# Fitting a minibinder to a streptococcal protein

How does a binder grip a surface where positive, negative and oily side chains sit side by side? A charged group gives up favourable contacts with water when it enters an interface, and its new neighbours must repay that cost. A largely helical site on a putative integrative and conjugative element protein from Streptococcus poses this problem to an 88-residue minibinder.

The target, which may be one domain of the protein: MTTVDKANNFVIVVERRMTQVYKTLSLIGNLSNKRYYEYSNEEVNELFLKLLDKGNEIKKFFLEYSNSRTEFYEKKRNLSSSFHFLSPKLENEKNDNFREIAESRVSKVFGTMNSIANTAYKPNYDYTNQQVEEIFEGYKNKIVEIKGIYSPLEKFLFSTQSKIIIEK

The starting binder: NEERDKLERRLAYLLNKLLDVMLDGDDEERFRELLKDFIQVAKKLYGISEEAFAGVENIEFSPEGFEEFKREMREVFRKAGIEIPLGD

Computed backbone of the complex, before any changes:
């Protein structure tokens, strides 16, 4: 397999898998609607912290484990795709529904992110440091976007001071 | 009101399961069963006709059809003047 083939395969696989991740993260955003679901601040913080931690965990495969067959596969075997809330549950059906669906969707993100680690192994794929940064910055930015749906809109009110300062 | 609230929660649950099953793309029989249930709940809760969902029922069952499924479902509820139980 040529260097060009390895680079093309990287892009094809990563774009497909990251697209899947983004769609699943968007579905986690659908659970924010308090008309149908109920959740605590502790549950929300745990959920999004675990998603961020997963990104950092998988990024290490690109930064630290990509050139050693033994270390790569040892670390790969230790990856988990299972997410379960440690936060206390609320005693109601809306929370039961939230936890069931959120655990399933976060676990799916974990599984897809774990599969992205496979593309870090340099003998099989070719990629740039810029591509790696784009992948994981994009992942983080999407998580921040989705977490914002869980926050009250008043915390995102725009101030006109910035606009006044910028105007000539 | 209790009965209406239960139907609304059921509708939201079914829609989220439909989205999950569509995105997985590996169980069309389950997708079609859930869709039938969803349509019946929508009819009971809001009076939306089964024919209003014809476009949704025609969408290819695959992960590639996921965005079209969401868009067509939003269109059914928009035409009915009803807020869809879907985040965005």
């Amino acid at each position: 397999m040529t260097t060009v083939d390895k680079a093309n395969n990287f892009v094809i696989v990563v774009e497909r898998r990251m697209t899947q991740v983004y769609k699943t993260l968007s579905l986690i955003g659908n659970l924010s609607n308090k008309r149908y679901y109920e959740y605590s601040n502790e549950e929300v913080n745990e959920l999004f912290l675990k998603l961020l931690d997963k990104g950092n965990e998988i990024k290490k495969f690109f930064l630290e484990y990509s050139n050693s067959r033994t270390e790569f596969y040892e670390k790969k075997r230790n990856l988990s795709s299972s997410f379960h809330f440690l936060s206390p549950k609320l005693e109601n059906e809306k929370n039961d529904n939230f936890r069931e669906i959120a655990e399933s969707r976060v676990s799916k993100v974990f599984g897809t992110m774990n599969s992205i680690a496979n593309t870090a192994y340099k003998p099989n794929y070719d990629y740039t440091n810029q591509q790696v940064e784009e992948i994981f910055e994009g992942y983080k930015n999407k998580i921040v976007e989705i977490k914002g749906i869980y926050s009250p809109l008043e915390k995102f009110l725009f101030s006109t001071q910035s606009k006044i300062i910028i105007e000539k | 009101n209790e009965e209406r609230d239960k139907l609304e929660r059921r509708l939201a649950y079914l829609l989220n399961k439909l989205l999950d099953v569509m995105l997985d793309g590996d169980d069309e029989e389950r997708f079609r069963e859930l869709l039938k249930d969803f349509i019946q709940v929508a009819k009971k809760l809001y009076g939306i006709s089964e024919e209003a969902f014809a476009g949704v029922e025609n969408i290819e069952f695959s992960p590639e059809g996921f965005e079209e499924f969401k868009r067509e479902m939003r269109e059914v509820f928009r035409k009915a003047g009803i807020e869809i139980p879907l985040g965005d």

Every structure and binding outcome here is computed, and none is measured. Each mutant is made from the best design so far and compared with it.

## 1. P85R

Is complex formation with the target favoured or disfavoured by P85R? Strongly disfavoured, in the prediction. Binder Pro85 lies in a loop and rests against target Tyr36, whereas the arginine mutant cannot be placed reliably on the target. Proline's compact ring suits an aromatic neighbour and stiffens a loop, and a flexible, charged arginine probably gives up both advantages.

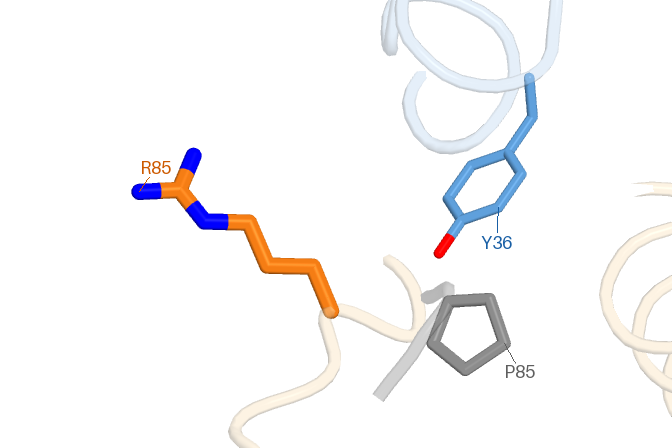
P85R laid onto the earlier design's pose beside target Tyr36, with the old side chain gray, the new one orange and the target blue. The close-ups each come from a single predicted structure, whose polar contacts are dashed; only those that persist from model to model count as bonds in the text.

## 2. N16I

Does N16I strengthen or weaken the complex? It is predicted to weaken it. Asn16, in the binder's first helix, hydrogen-bonds to target Tyr37 and Arg105. With isoleucine, no dependable binding arrangement emerges. A hydrocarbon side chain cannot form hydrogen bonds, so it may leave these polar partners unsatisfied.

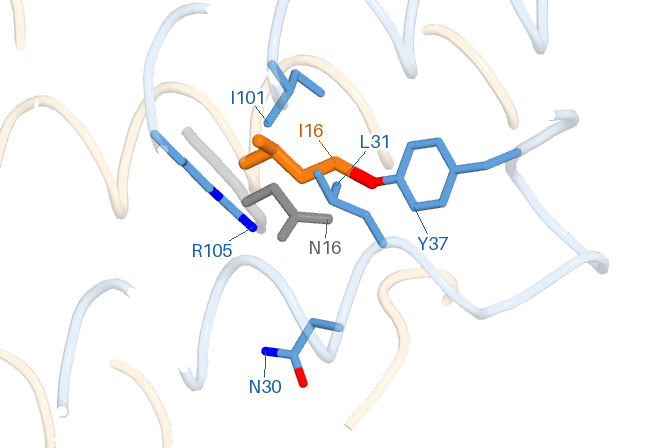
N16I with target Asn30, Leu31, Tyr37, Ile101 and Arg105.

## 3. N16E

Does N16E strengthen the binder's hold on the target? Yes, predicted binding is much stronger. Binder Glu16 gives up asparagine's hydrogen bond to target Tyr37, but gains one to Asn30 and forms a salt bridge with Arg105. It keeps a backbone hydrogen bond with that arginine and nestles against target Asn30, Ile101 and Arg105. Next door, binder Lys17 gains a salt bridge with target Glu100.

The likely lesson is that a longer, negatively charged side chain complements the arginine while still accepting hydrogen bonds. N16E is carried forward.

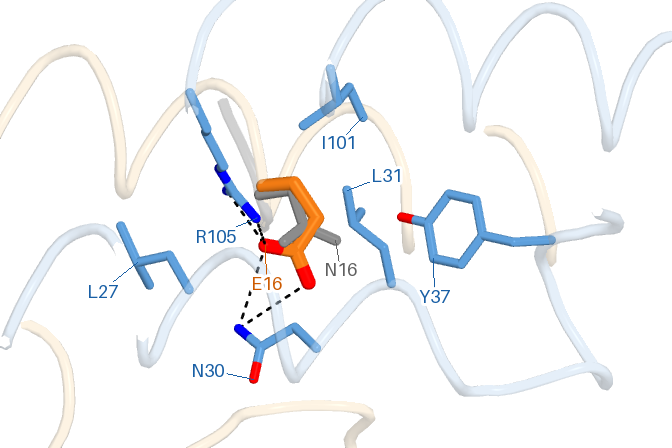
N16E with target Leu27, Asn30, Leu31, Tyr37, Ile101 and Arg105.

## 4. E67D

Is there any binding benefit from E67D? Neither benefit nor harm is predicted. Glu67, in the binder's fourth helix, only grazes target Lys23, while aspartate forms a salt bridge with it. An ion pair at the edge of an interface may gain little over contact with water. Glu67 stays.

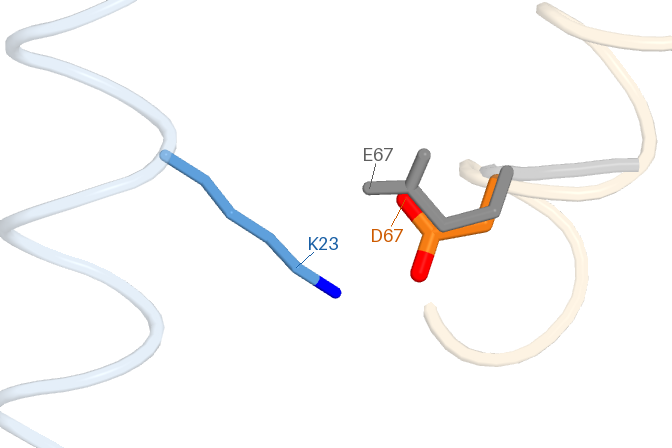
E67D with target Lys23.

## 5. D20L

Is the binder worse after D20L than the best design so far? Yes, it is predicted to bind far worse. Binder Asp20, one helical turn beyond Glu16, lies against target Arg105 and also forms a salt bridge with it. The leucine mutant has no trustworthy placement. Leucine cannot pair with a charge, which suggests that this arginine needs Asp20 even when Glu16 is present.

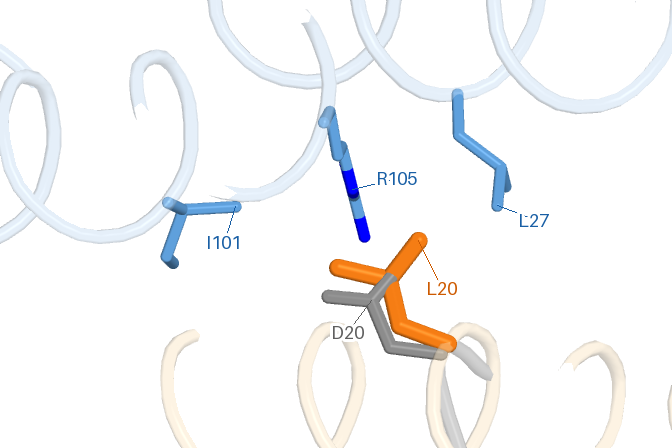
D20L laid onto the earlier design's pose, with target Leu27, Ile101 and Arg105.

## 6. D24E

Is the D24E mutant a poorer binder than the best design so far? No, it is modelled as an equivalent one. Asp24, in the binder's first helix, forms a salt bridge with target Lys108, and glutamate preserves it. The flexible lysine can presumably accommodate either length of acid. Asp24 stays.

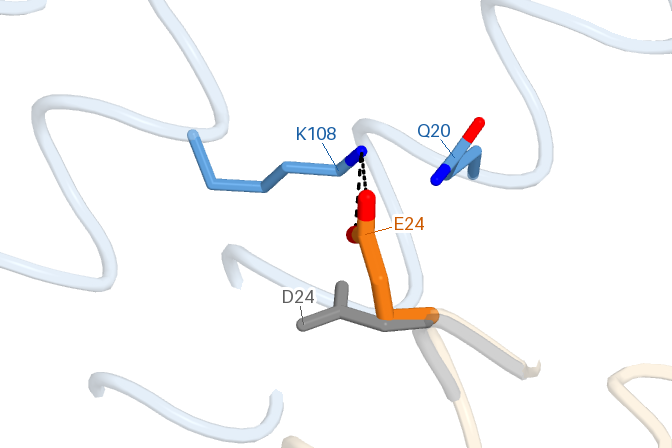
D24E with target Gln20 and Lys108.

## 7. E16P

Is complex formation favoured or disfavoured by E16P? The prediction heavily disfavours it. Binder Pro16 still touches target Ile101 and keeps the backbone hydrogen bond with Arg105, but the salt bridge and the hydrogen bond to target Asn30 vanish. Other contacts shift: binder Arg9 leans on target Glu93 instead of Lys94, binder Ala12 picks up target Tyr37, and binder Tyr13 leaves target Ile101.

Losing the carboxylate is a probable cause. Proline also lacks a backbone amide hydrogen and may distort the first helix, and this mutant cannot separate the two effects.

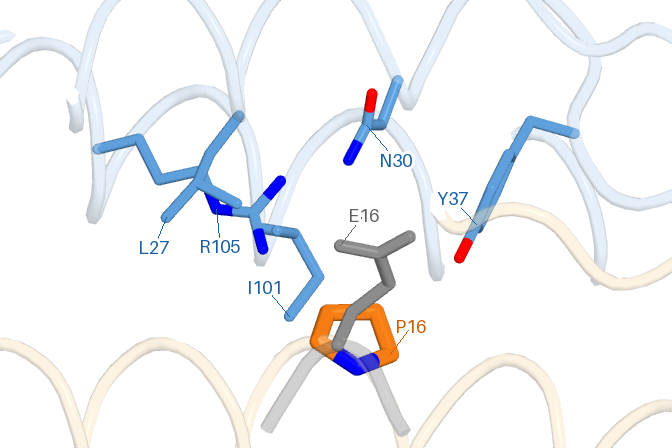
E16P with target Leu27, Asn30, Tyr37, Ile101 and Arg105.

## 8. L23I

Does L23I strengthen or weaken the complex? It weakens the modelled complex. Leu23, in the binder's first helix, sits against target Lys23. Isoleucine keeps that contact and also reaches target Leu27, but the salt bridge between binder Lys17 and target Glu100 is lost. Because isoleucine branches close to the backbone, it may nudge the helix, gaining a local contact at a greater cost elsewhere.

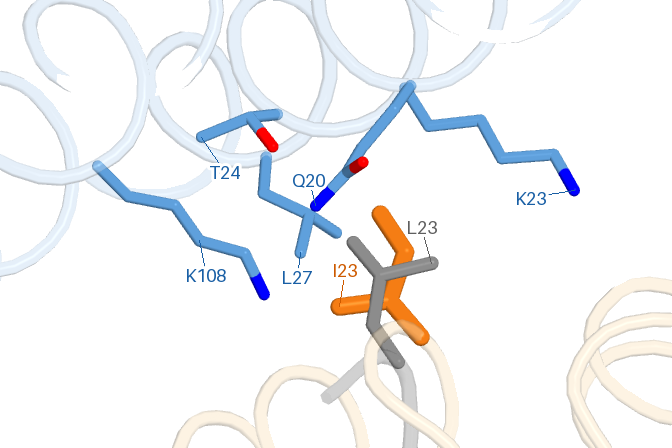
L23I with target Gln20, Lys23, Thr24, Leu27 and Lys108.

## 9. Y13S

Does Y13S strengthen the binder's hold? No, predicted binding gets much weaker. Tyr13, in the binder's first helix, lies across target Glu100 and Ile101 and hydrogen-bonds to the glutamate. Serine only brushes target Tyr37 and Ile101. Both side chains carry a hydroxyl, so the loss probably reflects the reach and broad surface of the aromatic ring.

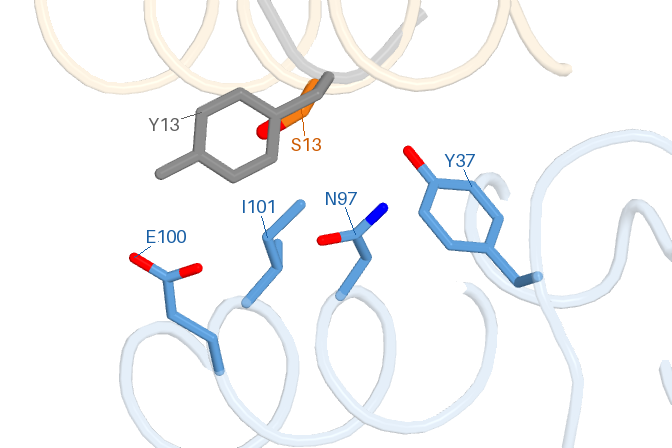
Y13S with target Tyr37, Asn97, Glu100 and Ile101.

## 10. R9I

Is there any binding benefit from R9I? Yes, a predicted benefit. Arg9, in the binder's first helix, forms a salt bridge with target Glu93 and rests against Lys94. Isoleucine gives up the bridge and fits against both residues.

Glutamate and lysine have hydrocarbon stems that can support a nonpolar neighbour, and removing a positive charge beside the target's lysine may also help. R9I joins N16E in the best design so far.

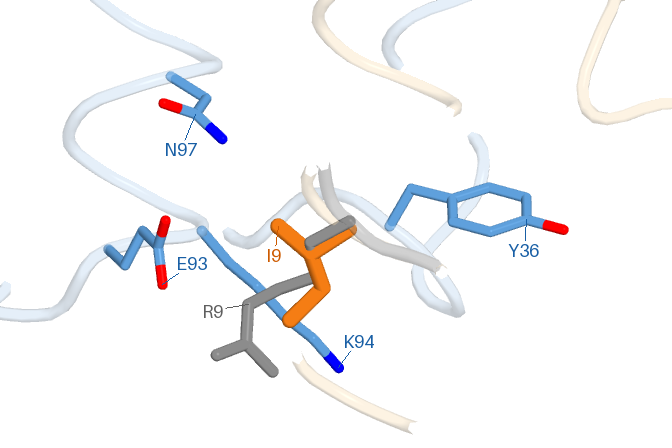
R9I with target Tyr36, Glu93, Lys94 and Asn97.

## 11. E67D

With Ile9 now in place, is the binder worse after E67D? No, it is expected to bind about the same. This time both glutamate and aspartate make only glancing contact with target Lys23. Acid length at this position seems unimportant in either background, and Glu67 stays.

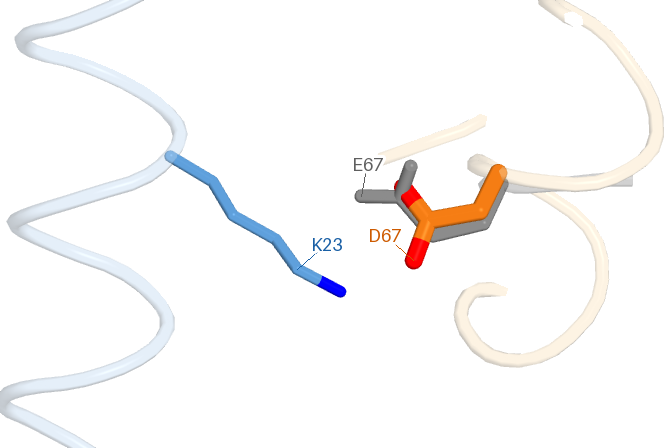
E67D with target Lys23.

## 12. D24A

Is the D24A mutant a poorer binder than the best design so far? No, its predicted binding is equivalent. The salt bridge from binder Asp24 to target Lys108 disappears, and alanine scarcely reaches the lysine. Together with D24E, this suggests that the ion pair adds little, unlike the one made by binder Asp20 a turn away. The substitution is not kept.

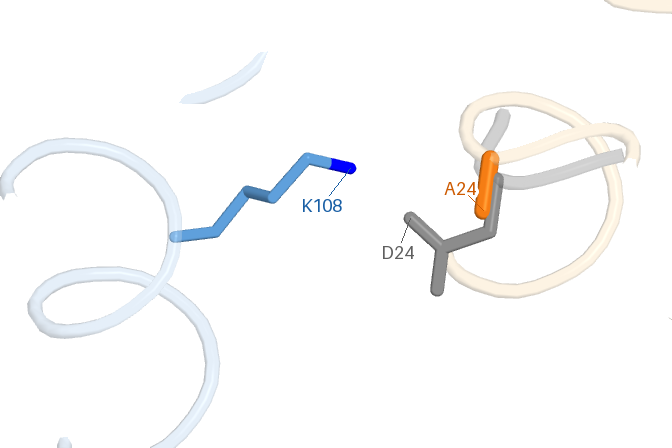
D24A with target Lys108.

## 13. Y13S

Is complex formation favoured or disfavoured by Y13S in the binder carrying Ile9? Disfavoured, as computed. Here binder Tyr13 covers target Asn97, Glu100 and Ile101 and hydrogen-bonds to Glu100, while serine retains only the Asn97 contact. A loss in both backgrounds supports the inference that serine is too small to span this patch.

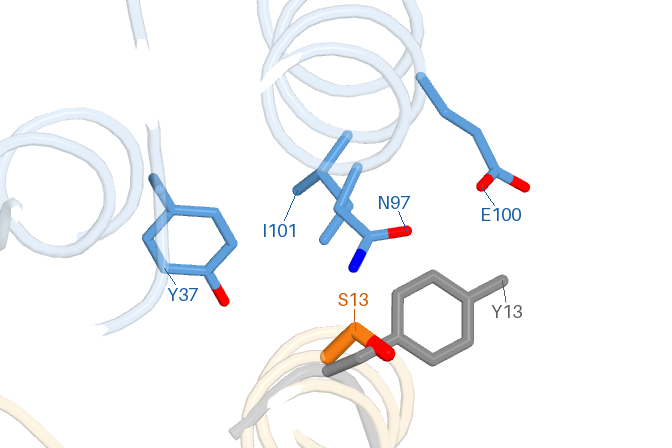
Y13S with target Tyr37, Asn97, Glu100 and Ile101.

## 14. E64D

Does E64D strengthen or weaken the complex? It does neither in the prediction. Glu64, in the binder's fourth helix, has no lasting contact with the target, and neither does aspartate. The charge is conserved too, so the interface probably sees little change. Glu64 stays.

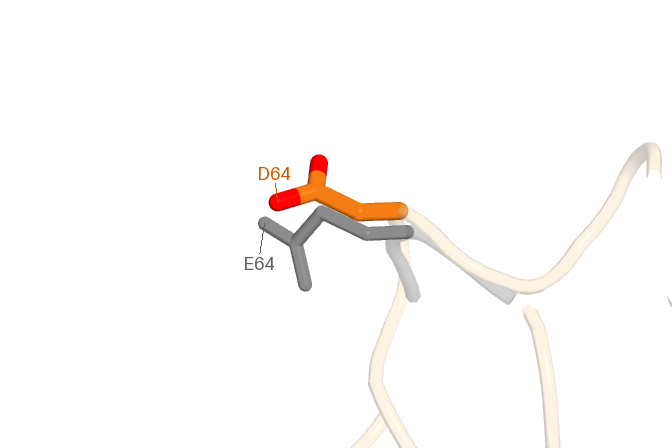
E64D, with no target residue close enough to draw.

## 15. Y46F

Does Y46F strengthen the binder's hold? No, predicted binding stays roughly where it was. The substitution removes a hydroxyl in the binder's second helix, where neither ring consistently meets the target. That hydroxyl appears dispensable for binding, but with nothing gained, Tyr46 stays.

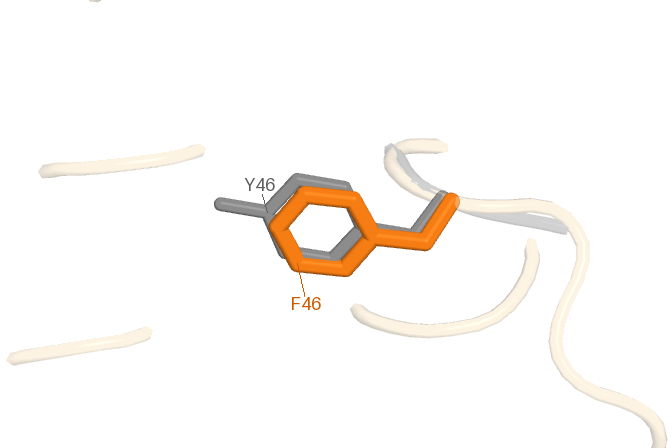
Y46F, with no target residue near enough to show.

## 16. G65N

Is there any binding benefit from G65N? No benefit and no harm, as modelled. Asparagine adds a polar side chain in the binder's fourth helix, but like glycine it finds no steady partner on the target, which likely explains the indifference. Gly65 stays.

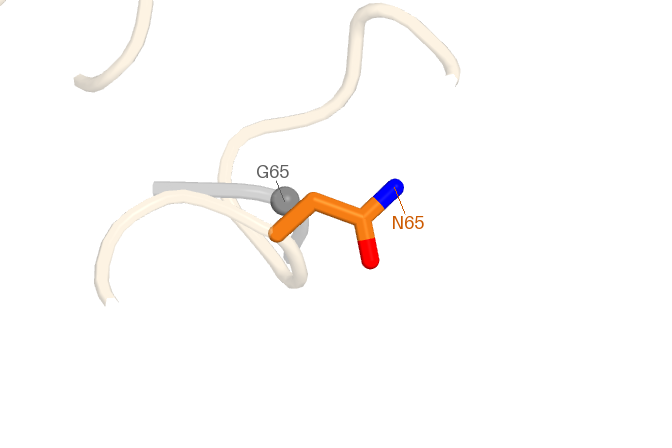
G65N, with no target residue close enough to appear.

## What the target wants

The best design overall is R9I+N16E, which has a confidently modelled interface and is predicted to bind far better than the start.

Its sequence: NEERDKLEIRLAYLLEKLLDVMLDGDDEERFRELLKDFIQVAKKLYGISEEAFAGVENIEFSPEGFEEFKREMREVFRKAGIEIPLGD

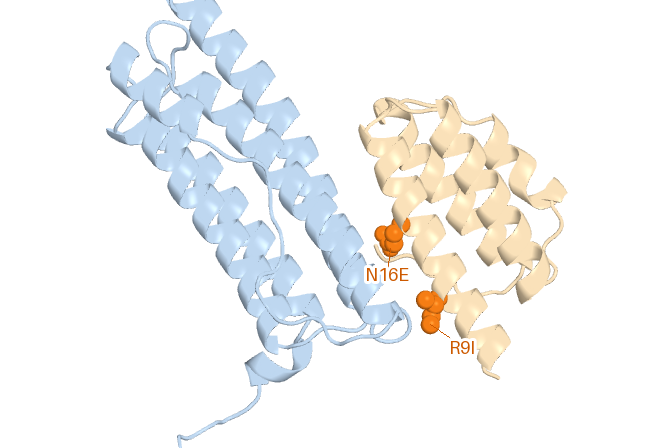
The whole final complex, with the target pale blue, the binder pale orange and the side chains changed by R9I+N16E as orange spheres.

The predictions favour an interface carried mainly by the binder's first helix. Acids at binder positions 16 and 20 should meet target Arg105, with Glu16 also reaching target Asn30. Position 13 favours tyrosine, spanning target Asn97, Glu100 and Ile101. Position 9 favours nonpolar isoleucine over arginine against target Glu93 and Lys94, and position 23 favours leucine over isoleucine. In the loop, binder Pro85 is worth keeping against target Tyr36.

Other modelled contacts remain untested by substitution: binder Glu8 and Glu83 pair with target Arg35, binder Lys17 pairs with target Glu100, binder Ala12 meets target Tyr36, and binder Leu19 and Phe66 cover target Leu27.

The predictions argue against isoleucine or proline at binder position 16, leucine at 20, serine at 13 and arginine at 85, and are indifferent to the substitutions tried at 24, 46, 64, 65 and 67. They favour salt bridges selectively: those to target Arg105 appear central, while those to target Lys23, Glu93 and Lys108 appear dispensable.